Researcher: The target is a DUF3168 domain-containing protein from the Terrabacteria group, possibly just one domain of it. The site is a surface of strands and neighboring loops, and the binder is a helical minibinder of 86 residues.

The target sequence: MYLEKLRNTLLSVVPKVFYATNEYDNEDNAEPPFIVFQEISKRASVFAEDKPVFYMSTIQITLVTKKKDPALETKLKTTLLKNGYTPQNLSEFRNEDGSINKIYEVRLEEI

The starting binder: GKPPEPFARVIRAYLREIDKLLKQNDDPENEEFLSKYEKFSREFEEIVRESEEDEDEDDVISRFQELMKLVGKLLLEIARFLKRKQ

A model of the two together, with the target as the first chain:
Amino acid sequence: MYLEKLRNTLLSVVPKVFYATNEYDNEDNAEPPFIVFQEISKRASVFAEDKPVFYMSTIQITLVTKKKDPALETKLKTTLLKNGYTPQNLSEFRNEDGSINKIYEVRLEEI
Amino acid sequence: GKPPEPFARVIRAYLREIDKLLKQNDDPENEEFLSKYEKFSREFEEIVRESEEDEDEDDVISRFQELMKLVGKLLLEIARFLKRKQ
Repeated sequence: MYLEKLRNTLLSVVPKVFYATNEYDNEDNAEPPFIVFQEISKRASVFAEDKPVFYMSTIQITLVTKKKDPALETKLKTTLLKNGYTPQNLSEFRNEDGSINKIYEVRLEEI
Repeated sequence: GKPPEPFARVIRAYLREIDKLLKQNDDPENEEFLSKYEKFSREFEEIVRESEEDEDEDDVISRFQELMKLVGKLLLEIARFLKRKQ
């Protein structure tokens, strides 16, 4: 629900986008490029007397590519910015098969 | 059922990166990170093994989801710790 906009934003960058907590089916076509994202924390950031008013969620986004792909990384970062997200670079590393994991963090406020 | 392939690839990649980062950086605080890494790595292997043995799918999926969250948080903690040392 609150992540639907994020999911749709990521789908505009690559055709294969997987949300870790809601997608349990085995995906046969997991060849890069694809994106996996998951919520790694959620905390209330502002309270009213009877309920939280705002929550802050931290989302990790992992872009997996067959090889280093700066154009796609730029497209992802630019697309996130255009859609109101502020991605922070977290890590980048190479797998044994030569593929690259590029990991971003975004923080979302949700009611 | 077995863990979803894209998620399993990401968890495995995260665990490998955590291991690499901890081995490349000799610091007393790494002992706590290393302990968590070993625990999460063992749990991942158990989930994979149990998924191959046709265990209760809902239980396996639930444990996989929690592990993904924990491993992602650990990588974030290590990355922030190492960034402070730059």

Modeller: All structures and outcomes here are computed, not measured, so real binding may differ. The binder meets the target mainly through its first and third helices. Each variant is compared with the template, the best design so far, which is initially the starting binder.

Researcher: What does L75V do in the third helix?

Modeller: It is predicted to be harmless, though the variant has no reliable pose. Leu75 only grazes the target's Ile103, and where the shorter valine sits is uncertain. The template stays.

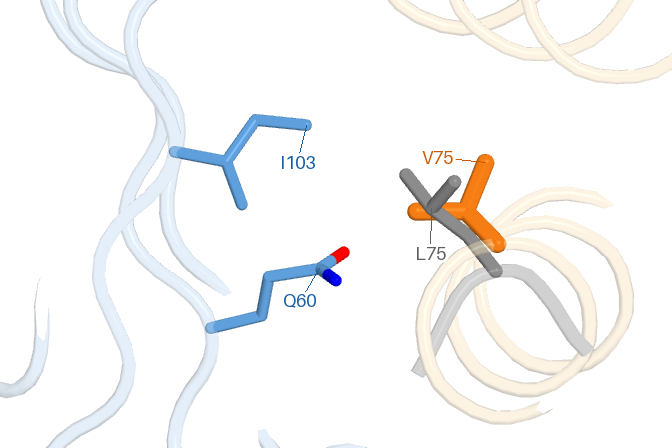
L75V near the target's Gln60 and Ile103, with the old side chain gray, the new one orange and target residues blue. The close-ups each come from a single predicted structure, whose polar contacts are dashed; some don't hold up in repeat predictions, and the text doesn't count them.

Researcher: And G72E, in the same helix?

Modeller: That is computed to be unfavorable. Gly72 hydrogen-bonds through its backbone to the target's Gln60. The variant cannot be placed confidently, but I infer that so close an approach leaves little room for a charged side chain.

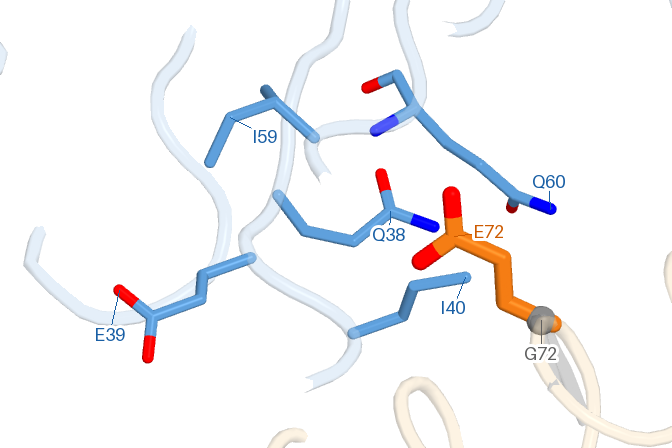
G72E laid onto the earlier design's pose, near the target's Gln38, Ile40 and Gln60.

Researcher: How does F7Y fare in the first helix?

Modeller: Predicted binding is about unchanged. Like phenylalanine, tyrosine lies against the target's Phe18, Tyr19 and Val36, and it adds contact with Ala20 and a hydrogen bond to the Tyr19 backbone. Elsewhere, binder Met68 reaches target Val36, while binder Ile61 loses target Tyr24. Either ring seems to suit this patch, and Phe7 stays.

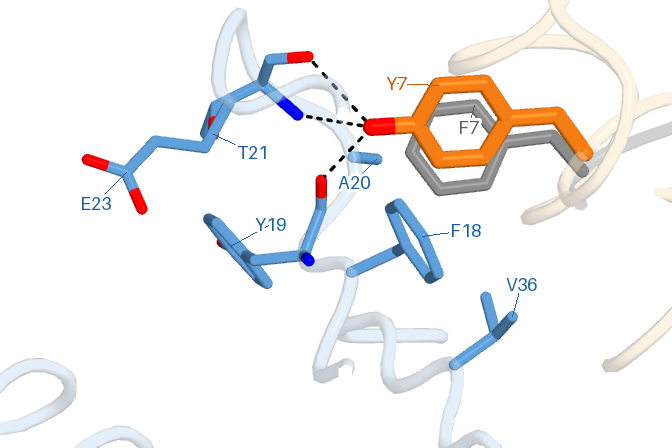
F7Y beside the target's Phe18, Tyr19, Ala20 and Val36.

Researcher: What about M68W in the third helix?

Modeller: It is computed to be neutral and is not kept. Methionine rests against the target's Gln38. Tryptophan also covers Ala20, Val36 and Phe37, and the binder's backbone at 68 and 69 hydrogen-bonds to Gln38. The bulk fits, but brings no net gain.

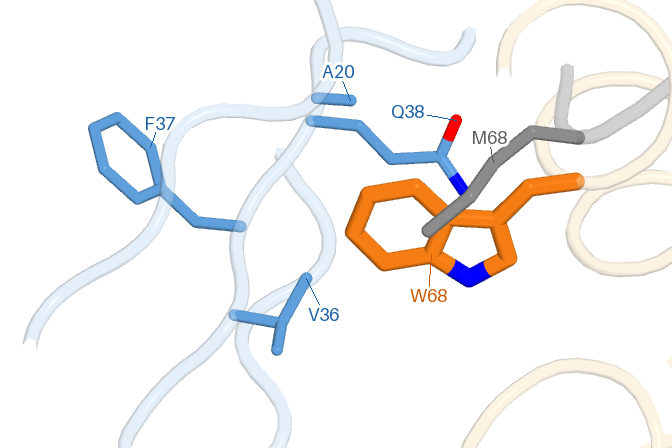
M68W with the target's Ala20, Val36, Phe37 and Gln38.

Researcher: And its neighbor, K69H?

Modeller: It makes no real difference to the prediction, so Lys69 remains. Histidine keeps lysine's contact with the target's Ile40 and hydrogen-bonds to the backbone of Glu39. The binder's backbone at 68 and 69 also bonds to target Gln38.

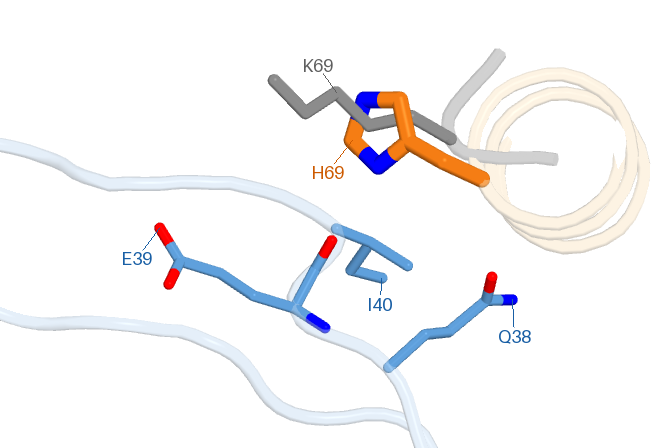
K69H alongside the target's Gln38, Glu39 and Ile40.

Researcher: What happens with L75A?

Modeller: This is a poorer predicted binder, with an uncertain pose. Since leucine only brushes the target's Ile103 and valine is tolerated, alanine may be too small to support the binder's own packing.

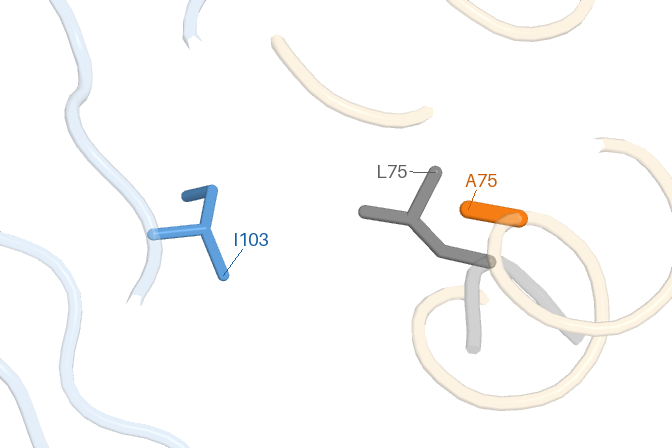
L75A near the target's Ile103.

Researcher: What does V10H do in the first helix?

Modeller: It is predicted to be harmless, with some doubt because its pose is unreliable. Val10 makes nonpolar contact with the target's Val36 and Thr62, and I cannot say how the larger, more polar histidine fits. Valine stays.

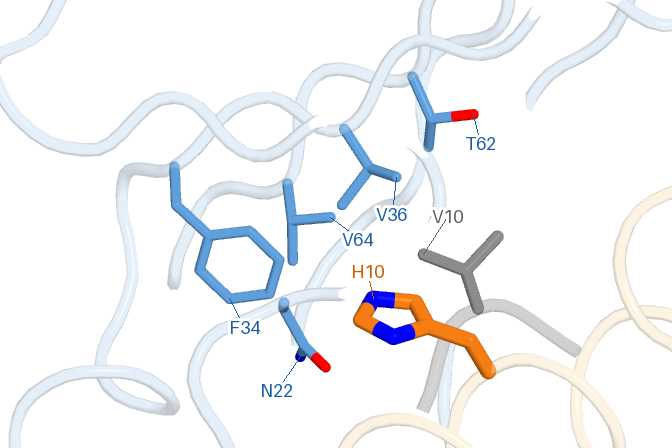
V10H among the target's Phe34, Val36, Thr62 and Val64.

Researcher: What about A13G+M68L?

Modeller: The pair is computed to be favorable and becomes the template. In the first helix, Ala13 sits against the target's Phe93, whereas glycine only skims Phe93, Asn95 and Asn101. Leu68 keeps methionine's contact with target Gln38. Losing a methyl might let the helix settle, or the less flexible leucine might fit more readily, but neither substitution can be credited alone.

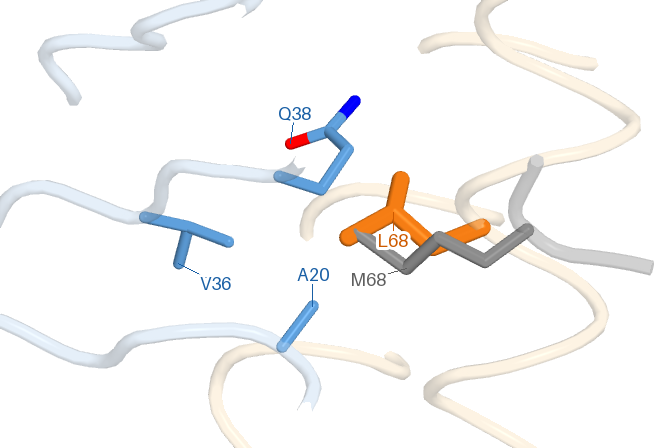
M68L near the target's Ala20, Val36 and Gln38.

Researcher: And P6A+Y14F, both in the first helix?

Modeller: Together they are predicted to be harmless, and neither is adopted. Ala6 touches the target's Phe18 and Phe34, as proline does. Without a hydroxyl, Phe14 loses the hydrogen bond to target Thr62, but rests against it, keeps Ile103 and adds Phe93. Binder Gln65 gains a bond to the backbone of target Ala20, while binder Leu76 leaves target Ile40. Gains may offset losses.

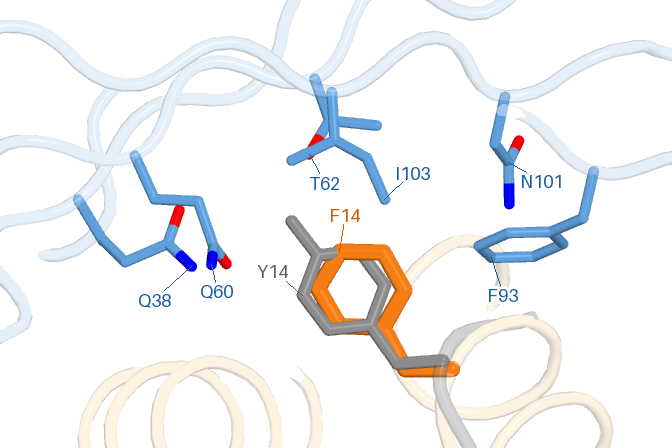
Y14F with the target's Gln60, Thr62, Phe93 and Ile103.

Researcher: How does K83R compare?

Modeller: It is computed to be neutral, so lysine stays. Late in the third helix, neither residue touches the target consistently, and the positive charge is preserved.

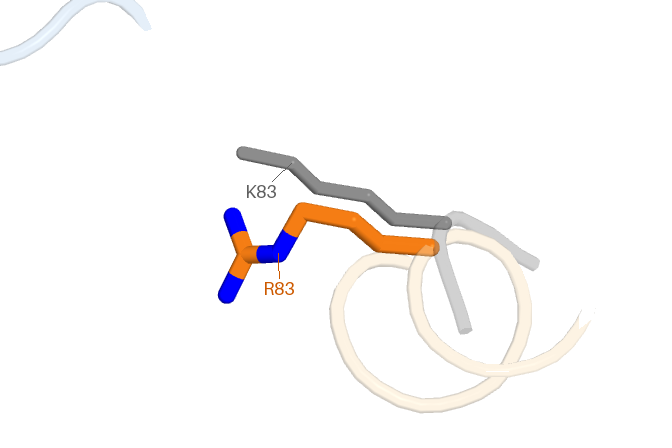
K83R, with no target residue close enough to be drawn.

Researcher: What about L70K, also in the third helix?

Modeller: This is a better predicted binder, and it becomes the template. Neither leucine nor lysine has a lasting contact with the target, so contacts do not explain the gain. A charged side chain may suit this part of the binder's own surface.

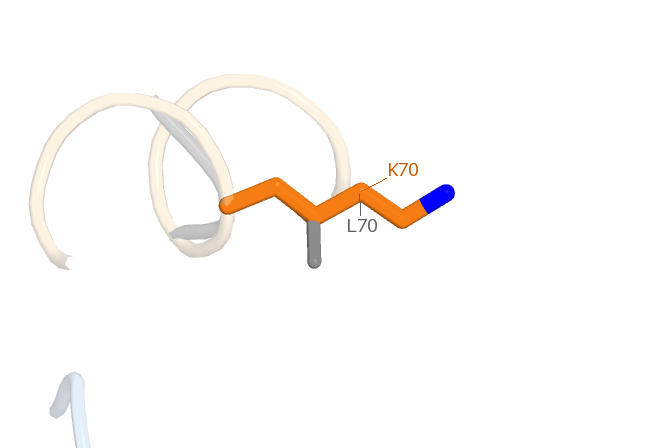
L70K, with no target residue near enough to be shown.

Researcher: What does K69H do on this template?

Modeller: It is predicted to be very harmful. Lys69 now lightly touches the target's Ala20, Gln38, Glu39 and Ile40. Histidine lies against Ile40 and bonds to Gln38 and Glu39 as before. Binder Tyr14 and Leu68 gain hydrogen bonds to target Gln60 and Gln38, respectively, and target Glu105 gains a salt bridge with binder Arg80 but loses binder Leu76. These contacts do not explain the drop. Since the same substitution is neutral on the starting binder, its effect seems to depend on the surrounding sequence.

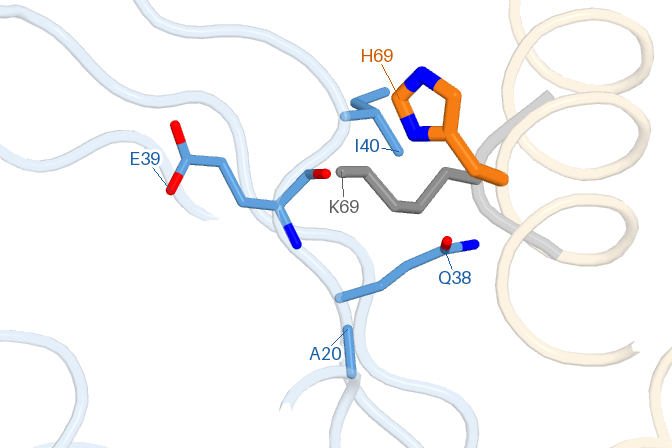
K69H beside the target's Ala20, Gln38, Glu39 and Ile40.

Researcher: And R9H in the first helix?

Modeller: Predicted binding is about level, and Arg9 stays. Arginine lies against the target's Pro32 and Phe34, forms a salt bridge with Asp97 and hydrogen-bonds to Ser99. Histidine keeps Phe34 and Ser99, loses Pro32 and Asp97, and reaches Val64. The ring's packing may compensate for the lost charge pair.

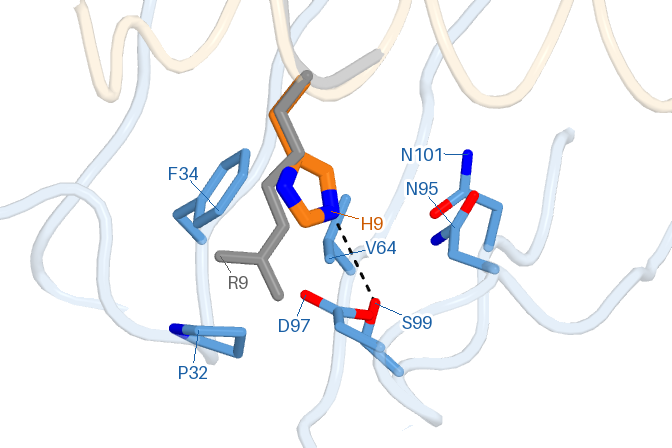
R9H among the target's Pro32, Phe34, Val64, Asp97 and Ser99.

Researcher: What happens with E17M, further along that helix?

Modeller: It is computed to be strongly unfavorable. Glutamate rests on the target's Phe93, and methionine keeps that contact and adds Ser91. Binder Tyr14 gains hydrogen bonds to target Gln38 and Gln60, while binder Arg9 loses target Pro32. Little here accounts for such a fall, though glutamate's charge may help stabilize a helix rich in basic residues.

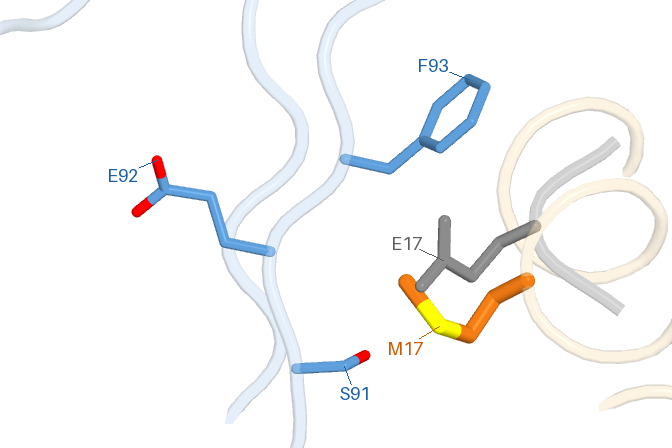
E17M next to the target's Ser91, Glu92 and Phe93.

Researcher: And R16L beside it?

Modeller: That gives a poorer predicted binder. Arg16 lies along Glu96, in a target loop, and forms a salt bridge with it. Leucine still touches Glu96 but cannot pair with its charge, which probably explains the loss. New bonds from binder Tyr14 to target Gln60 and binder Arg80 to target Glu105 do not make up for it.

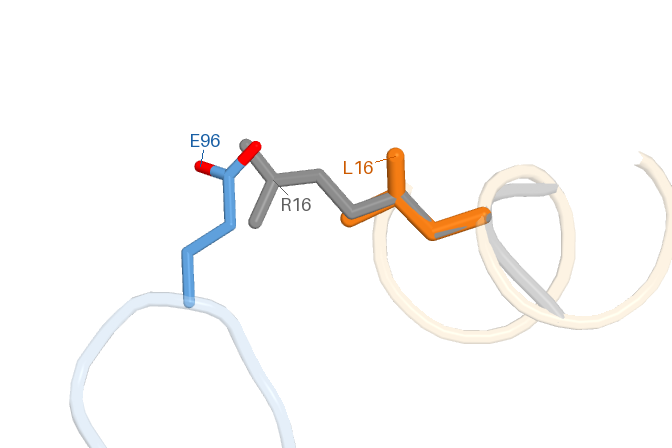
R16L with the target's Glu96.

Researcher: How does E5H+R80K fare?

Modeller: The pair is predicted to be harmless and is not carried forward. Early in the first helix, Glu5 grazes the target's Ala30, whereas histidine leans on Tyr24. In the third helix, Lys80 remains near target Arg107, so any repulsion between like charges should persist. Binder Tyr14 again bonds to target Gln60.

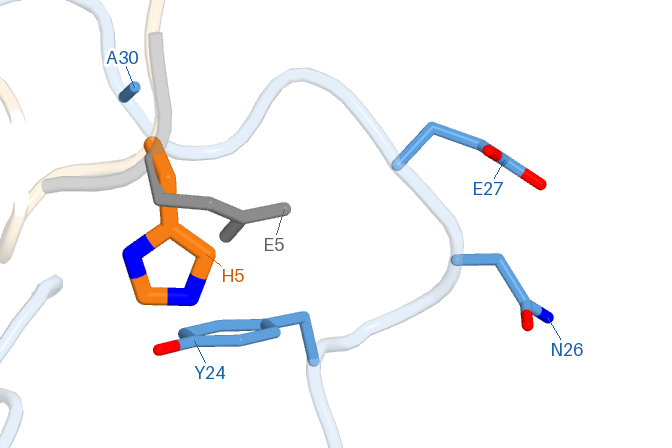
E5H near the target's Tyr24, Asn26, Glu27 and Ala30.

Researcher: What does L76S do in the third helix?

Modeller: It is predicted to be very helpful and becomes the template. Leucine touches the target's Ile40, Leu90 and Glu105. Serine gives up Ile40, keeps Leu90 and hydrogen-bonds to Glu105. I infer that a small hydroxyl suits this carboxylate better than a bulky hydrocarbon does. Binder Arg16 also gains a bond to the backbone of target Arg94, and binder Tyr14 touches and bonds to target Gln60. That Gln60 bond appears in poorer variants too, so it is unlikely to explain the gain alone.

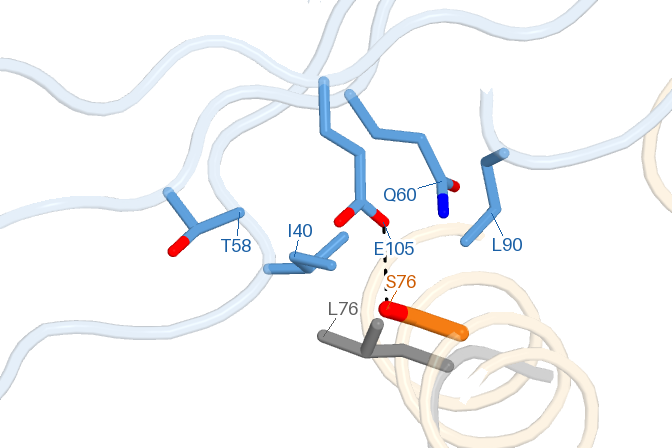
L76S with the target's Ile40, Leu90 and Glu105.

Researcher: And R9H on this template?

Modeller: Again it is computed to be neutral, and arginine stays. Histidine retains the target's Phe34 but gives up Pro32, the Asp97 salt bridge and a hydrogen bond to the Ala30 backbone. It instead meets Val64 and bonds to Ser99, while binder Pro3 reaches target Asn29. The two arrangements appear comparable.

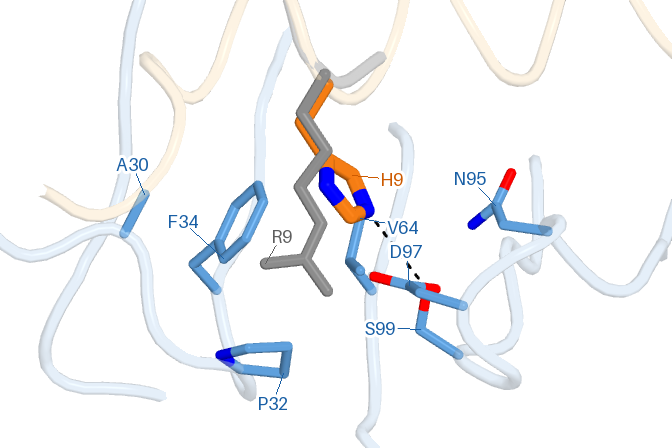
R9H near the target's Ala30, Phe34, Val64, Asp97 and Ser99.

Researcher: What about K2G, in the binder's opening loop?

Modeller: It is predicted to be harmless and is not kept. Lysine has no persistent target contact, and glycine only brushes the target's Glu31, while binder Pro6 gains target Tyr24. This end of the chain seems to contribute little.

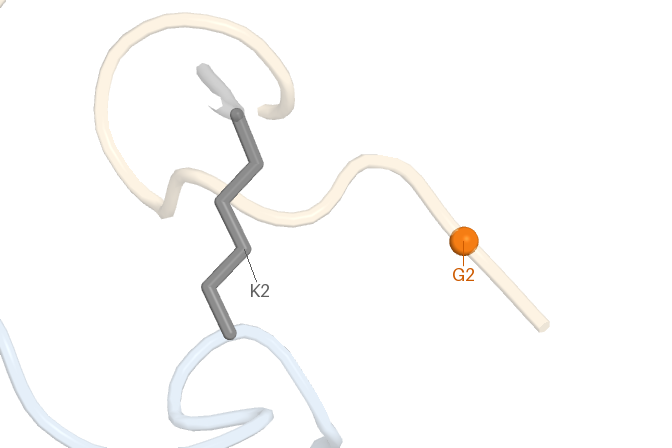
K2G with the old binder laid onto the new pose, and no target residue close enough to be drawn.

Researcher: Which design is best overall?

Modeller: The one carrying A13G+M68L+L70K+L76S. It is a far better predicted binder than the start, and its interface is modelled with confidence.

Its sequence: GKPPEPFARVIRGYLREIDKLLKQNDDPENEEFLSKYEKFSREFEEIVRESEEDEDEDDVISRFQELLKKVGKLLSEIARFLKRKQ

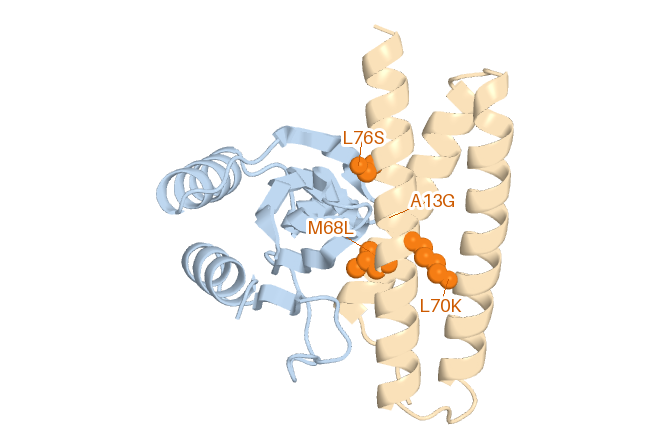
The final complex, with the target pale blue, the binder pale orange and side chains that differ from the start as orange spheres.

Researcher: So what does this target want from a binder?

Modeller: In the first helix, the predictions favor nonpolar contact from Pro6, Phe7 and Val10 across the target's Phe18, Tyr19, Phe34 and Val36, with tyrosine also accepted at 7. An aromatic ring at 14 meets target Phe93 and Ile103, and as tyrosine it also bonds to Gln60 and Thr62. Binder position 9 takes arginine or histidine against target Phe34. Arginine is favored at 16, opposite target Glu96, and glutamate at 17, beside target Phe93.

In the third helix, binder Ile61 and Gln65 meet the target's Tyr24 and Thr21, respectively. The predictions favor glycine at 72, close to target Gln60, and above all a small hydrogen-bonding serine at 76, by target Leu90 and Glu105. Binder Arg80 also pairs with Glu105, despite the nearby target Arg107. Leucine at 68, against target Gln38, is supported together with glycine at 13, and lysine is preferred at 70, away from the interface.

The predictions argue against glutamate at 72, alanine at 75, the hydrophobic substitutions R16L and E17M, and histidine at 69 once A13G+M68L+L70K is present. Extra contacts alone do not make a better predicted binder.